Tuning a helical minibinder against vancomycin high temperature exclusion protein

A tryptophan sits in this site among tyrosines and histidines, hydrogen bonding to a glutamate of the binder. The target is the vancomycin high temperature exclusion protein from Eubacteriales, and the 89-residue minibinder meets it mainly through its second helix. Every structure and binding effect here is computed, not measured.

Target sequence: MRDCVIVCGYPTNPDGSLSPILKSRIAMGVELLKQGKARYLLVSGGKAHNAYSEAWTMQAWAVAQGIDDKRILVEDQAVSTYHNMRYAAKIMQAHHLTTCIVVTNSWHLIKARYYARKFHLDYELKACHKPEGMSWLTVLILTLYMPINMLIMRLKGFK

Starting binder: MSEEEKKKEKKKEKKQIEEAELKIIEYLLMAIMLALASALASSSSSSSSSSEGKEEEEEAEEKLSFYLDEAMYYFEKLLEILERVARRR

Structure prediction before any mutation:
């Protein structure tokens, strides 16, 4: 059993409801808690694209699914994967948590791994289930595109 | 159903298709613009062992990560719209 599950944020729908990607992420985080895989749920994400905090939207949904709000840590300032991992590491340190499971979509795992290593997390990775309404062709396209998206970082000297 | 009601239904469908096409163009342009912005932001970075140089490098990586995540977000939205349009045909 690890100390927490970090659920990486993603923009809500414009009306503040869970987008398919955001819902798939928080649903996996809640599933892992209910399975006894971690003690705490750390939801991370701010207001990158609309007035709705990604983390607070996830927190509200997790509570509605029966998770005790005392088990939920909220990080509501992050606007990128870099911030998700950096700020999650700070919250873990403040709460004396050392081990984590990082949850994101399958095609985002490579970027999440990069930043979890950068901020020295003791991590495991867990892909959430395919978002509702997304075809497997779309997943394949996104999986092939993500390394290209990250290639720019390697060409500019970032590791 | 009257001929007028059928014409209103067809006009509403055409307007919805045009709005979806405009969103596709918008998201594509946003993804391209953000990719270009991330490339420009990273061009100012340089490696350095000094504490000042490390802070500047971290700020550059922070900006680059933000722009690359934004480009990824708009690409995801583009594919979502394309799937929706493809299913209507």

Swaps are always in the binder. Each mutant is built on and compared with the reference, meaning the best design so far.

The first mutant, E to I at position 61 with E to L at position 70, leaves the predicted hold about as it was. Position 61 gives up its salt bridge to target K118 and hydrogen bond to target Y114, but gains contact with target Y82. Leucine 70 touches target H49 without the old hydrogen bond. New contacts may offset the polar losses.

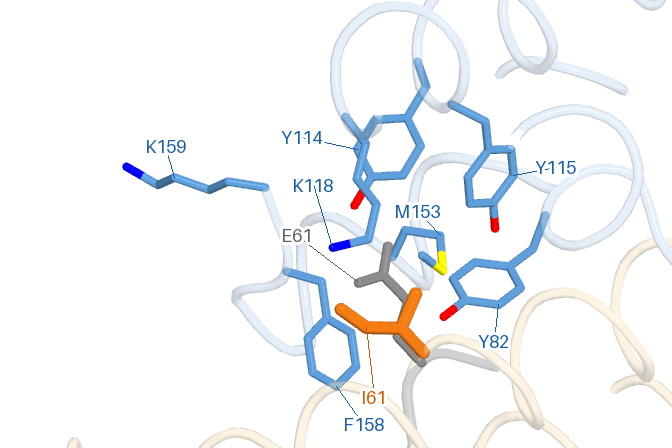
E to I at position 61, with the old side chain gray, the new one orange and target residues, including Y82, Y114 and K118, blue. The close-ups each come from a single predicted structure, whose polar contacts are dashed; some don't hold up in repeat predictions, and the text doesn't count them.

The model estimates that Y to D at position 73 with F to W at position 75 greatly diminishes binding. The original rings lie against target Y10, P11 and H49 and target I141, L142 and Y145, respectively. The mutant cannot be placed reliably, so lost aromatic packing or crowding are only guesses.

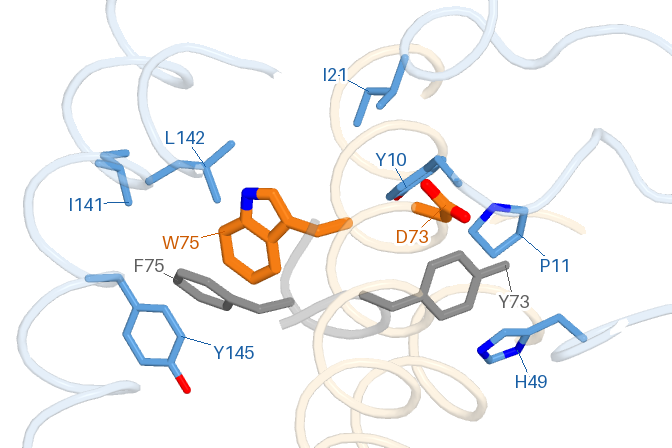
Y to D at position 73 and F to W at position 75, overlaid on the earlier pose near target Y10, H49 and Y145.

For S to A at position 42 with L to I at position 64, the call is that predicted binding is up. Position 42 goes from touching target K156 to hydrogen bonding with it through the binder backbone, while isoleucine 64 keeps target M153 and adds target F158. Alanine's helix preference or a better hydrophobic fit could be responsible. This becomes the reference.

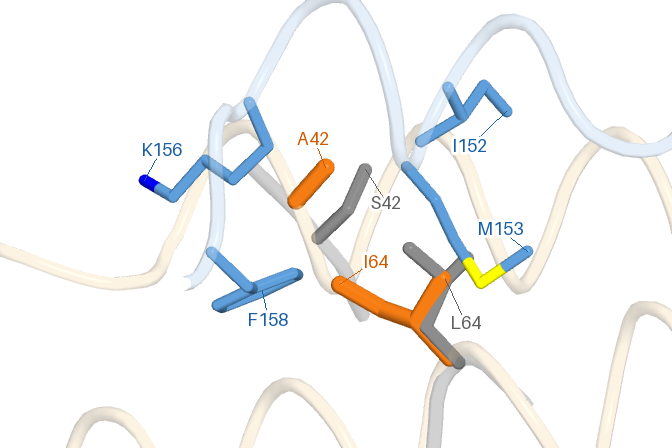
L to I at position 64 and S to A at position 42, near target M153, K156 and F158.

With S to A at position 45 and E to D at position 83, the modelled grip neither tightens nor loosens. Alanine 45 still bonds to target K156, using its backbone, and the shorter acid keeps the hydrogen bonds to target S135 and T138. Neither swap is adopted here.

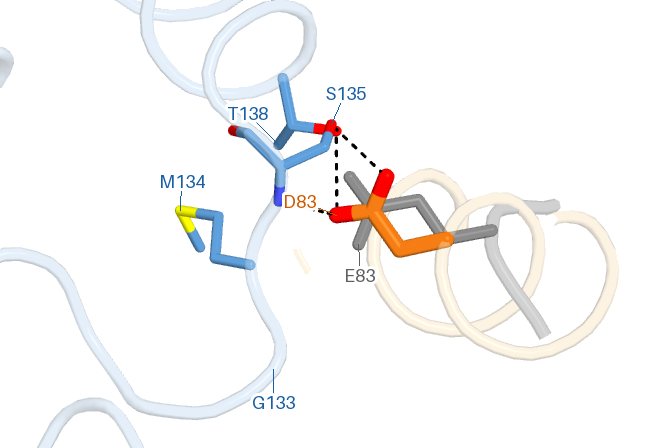
E to D at position 83, near target M134, S135 and T138.

Swapping E to I at position 62 and S to D at position 65 leaves the predicted hold looser. Isoleucine cannot keep the hydrogen bond to target H83. Aspartate gains a salt bridge to target K111 and bonds to target S80 and the Y82 backbone, but these may not repay both that loss and the cost of burying a charge.

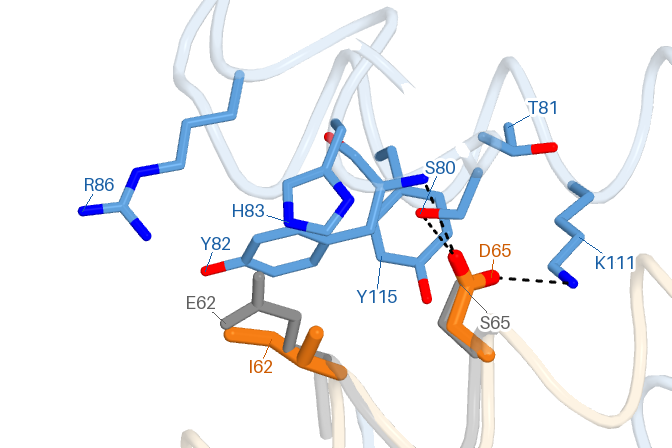
S to D at position 65 and E to I at position 62, near target Y82, H83 and K111.

Together, E to F at position 62, D to Q at position 69 and E to H at position 83 are estimated to diminish binding sharply. The original acids engage target H83, target T81 and K111, and target S135 and T138, respectively. No trustworthy pose emerges, perhaps because polar anchors disappear all along the helix.

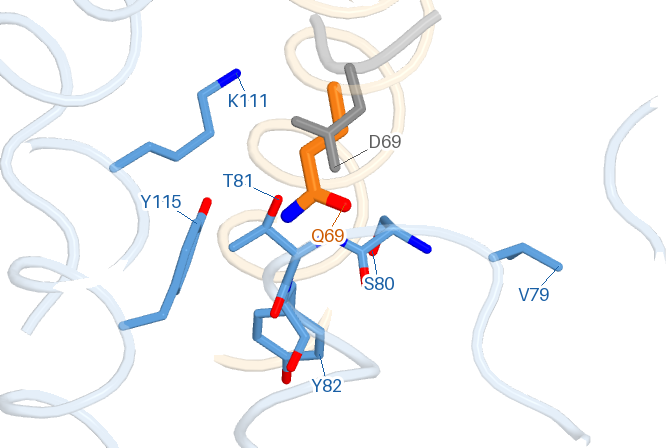
D to Q at position 69, overlaid on the earlier pose near target S80, T81 and K111.

The call for M to F at position 1, S to K at position 49 and E to D at position 83 is that computed binding goes up. Positions 1 and 49 make no lasting target contact before or after, and aspartate keeps glutamate's partners. Binder A39 now meets target I152, and binder R87 bonds to the target G133 backbone. The same aspartate was in a neutral mutant earlier, so the cause is unclear. All three swaps enter the reference.

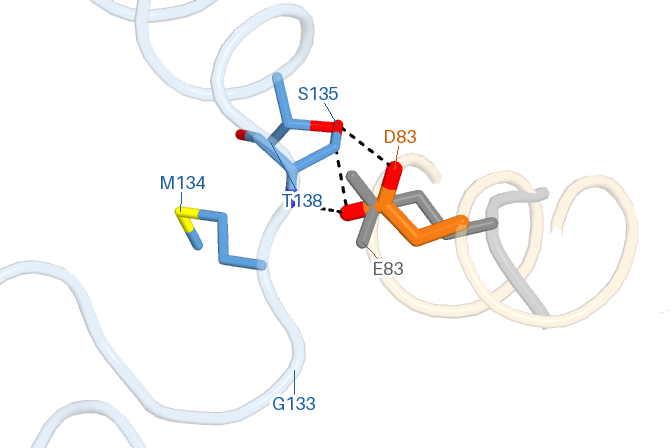
E to D at position 83, near target G133, S135 and T138.

The expected grip holds steady with S to A at position 45, S to D at position 65 and E to M at position 80. Aspartate again pairs with target K111, methionine newly reaches target P20 and M134, and position 45 stays off the interface. Contacts lost elsewhere, with target I152 and Y82, may cancel the gains.

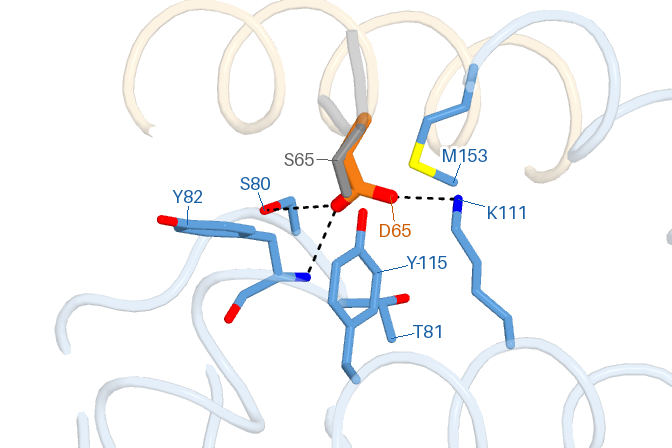
S to D at position 65, near target S80, K111 and Y115.

Changing I to E at position 64, L to F at position 68 and Y to F at position 74 loosens the predicted hold. Position 64 trades hydrophobic contact with target M153 for a salt bridge to target K156, position 68 loses its backbone bond to target N149, and position 74 stops grazing target H49. Binder A39 and L40 both leave target I152, suggesting this greasy patch dislikes the added charge or bulk.

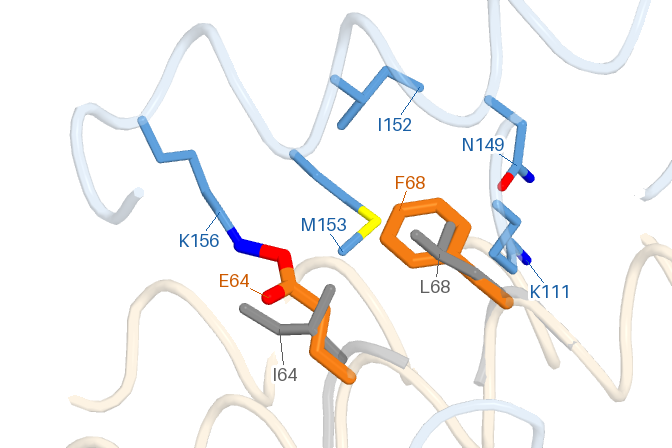
L to F at position 68 and I to E at position 64, near target N149, M153 and K156.

By the model's estimate, S to R at position 46 with E to I at position 62 hardly changes binding. Where serine only brushed target K156, arginine bonds to the backbone of target M153 and L155. That may compensate for position 62 losing target H83.

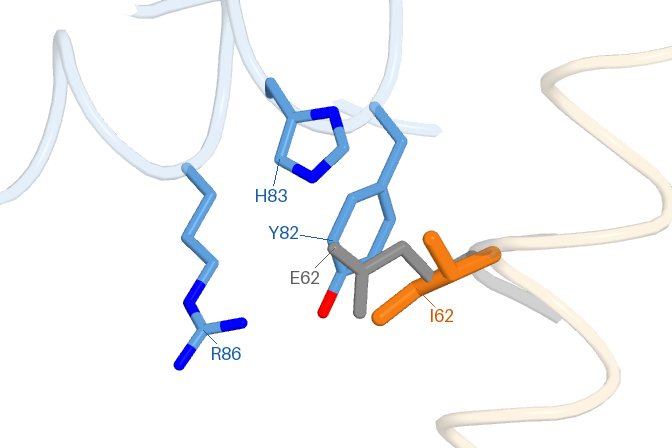
E to I at position 62, near target Y82, H83 and R86.

For S to D at position 43, S to V at position 65 and D to Y at position 83, predicted binding is down. Position 43 loses its faint contacts, valine touches target Y115 without serine's hydrogen bond, and tyrosine forfeits the bonds to target S135 and T138. Those missing polar links are a plausible cause.

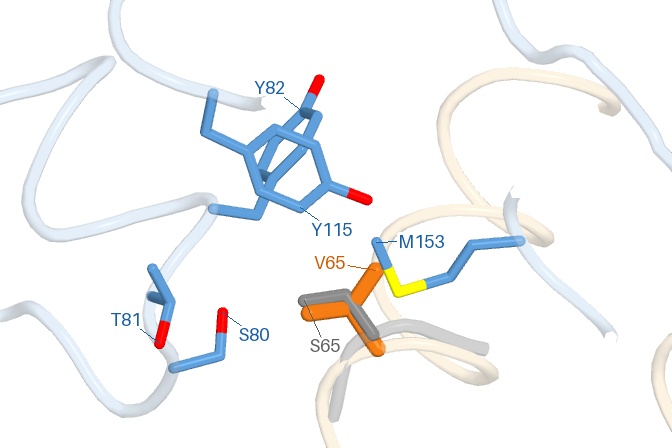
S to V at position 65, near target Y82, Y115 and M153.

Combining S to R at position 46 with K to Q at position 77 leaves the modelled hold much the same. Both positions go from marginal contact to hydrogen bonding, arginine with the target M153 and L155 backbone, glutamine with target Y10. Arginine also sits near positive target K156, which may erase the benefit.

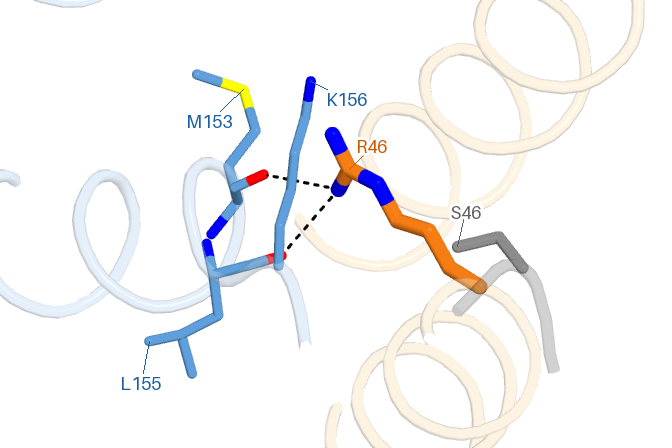
S to R at position 46, near target M153, L155 and K156.

The model finds that E to I at position 62, L to Q at position 68 and M to F at position 72 diminish binding severely. Position 62 loses target H83, and position 68 loses target I152. Phenylalanine adds target W107, L142 and N149 to methionine's neighbours, but more contact need not mean a better fit. Crowding there, or a polar group replacing leucine, could explain the drop.

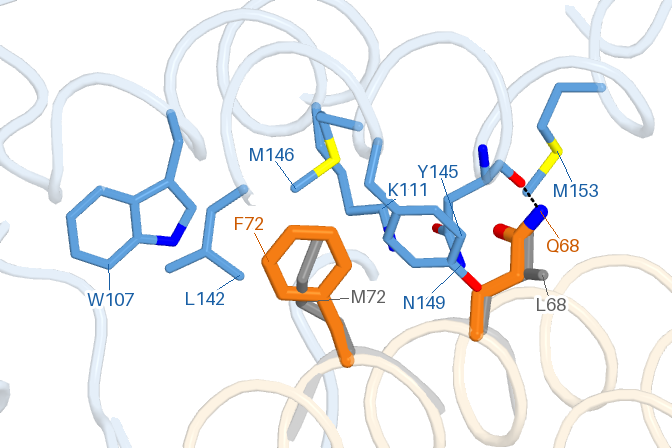
M to F at position 72 and L to Q at position 68, near target W107, Y145 and N149.

With S to D at position 65 and E to M at position 80, the computed grip is essentially unchanged. Aspartate adds its network around target S80 and K111, and the previously idle position 80 meets target P20, I21 and M134. The contacts do not explain why nothing is gained.

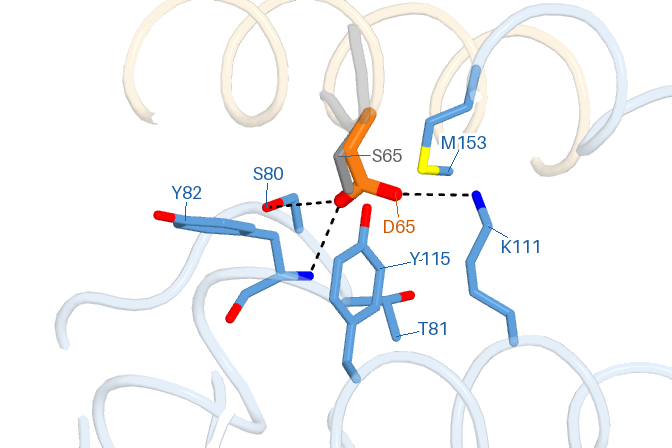
S to D at position 65, near target S80, Y82 and K111.

The prediction for K to E at position 54, E to K at position 57 and S to D at position 65 is flat binding. Both charge reversals lie off the interface. Aspartate keeps serine's bond to target Y115 and bridges to target K111, so its extra bonds may merely pay for stripping water from the charge.

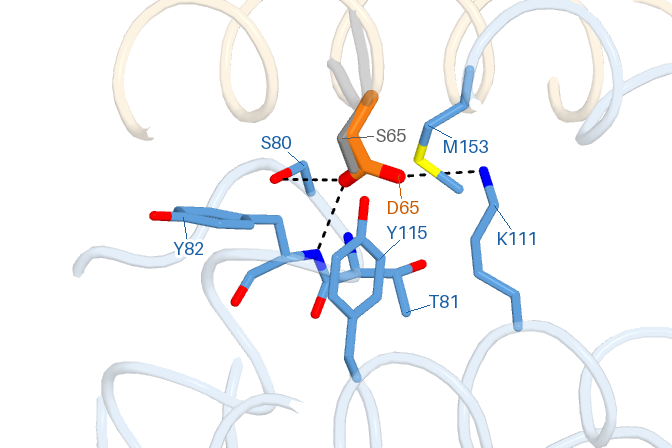
S to D at position 65, near target T81, K111 and Y115.

With S to R at position 46, E to I at position 62 and F to L at position 75, the expected grip stays about level. Arginine bonds to the target backbone at M153 and G157, possibly balancing isoleucine's loss of target H83. Leucine gives up target I141 but still covers target L142 and Y145.

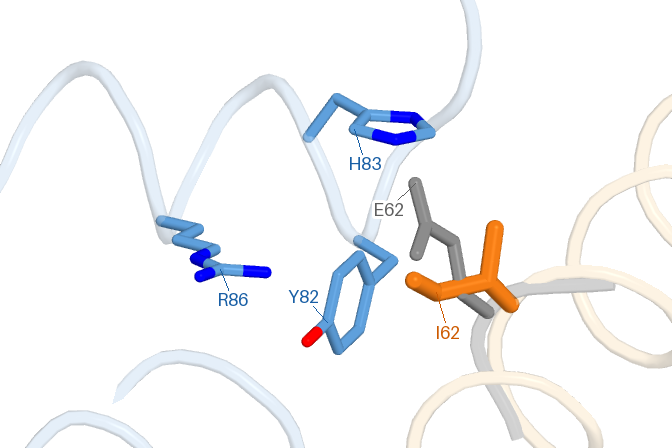
E to I at position 62, beside target Y82, H83 and R86.

The best design overall carries M to F at position 1, S to A at position 42, S to K at position 49, L to I at position 64 and E to D at position 83. It is predicted to bind far better than the start, with a confidently modelled interface.

Final binder: FSEEEKKKEKKKEKKQIEEAELKIIEYLLMAIMLALASALAASSSSSSKSSEGKEEEEEAEEKISFYLDEAMYYFEKLLEILDRVARRR

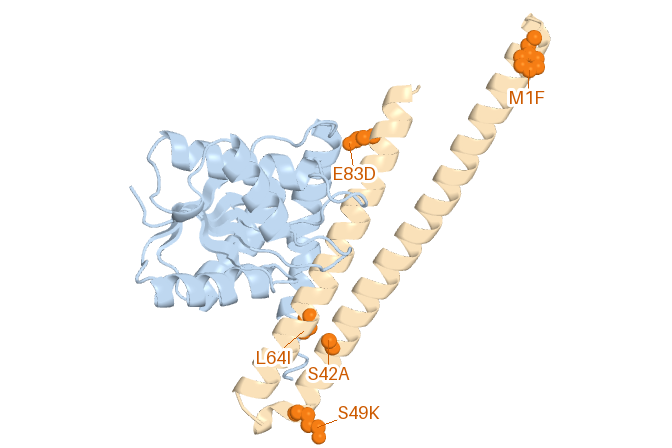
The final complex, with the target pale blue, the binder pale orange and side chains that differ from the start as orange spheres.

The predictions favor a helix with a hydrophobic stripe at binder I64, L68, M72, F75 and L79, facing the target stretch from T138 to M153, plus an aromatic at position 73 against target Y10, P11 and H49. Acids flank that stripe: binder E58 and E61 meet target K118, binder E62 meets target H83, binder D69 meets target T81 and K111, and binder E76 meets target Y10, W107 and H108. Either acid at position 83 suits target S135 and T138, and serine suffices at position 65. Positions 58, 76 and 79 are supported by their contacts alone.

Since the swaps come in groups, the warnings are inferences. The predictions disfavor polar or bulkier residues at positions 64, 68 and 72, losing the ring at 73 while enlarging 75, and removing several polar anchors together. Extra contacts at the rim do not reliably improve predicted binding.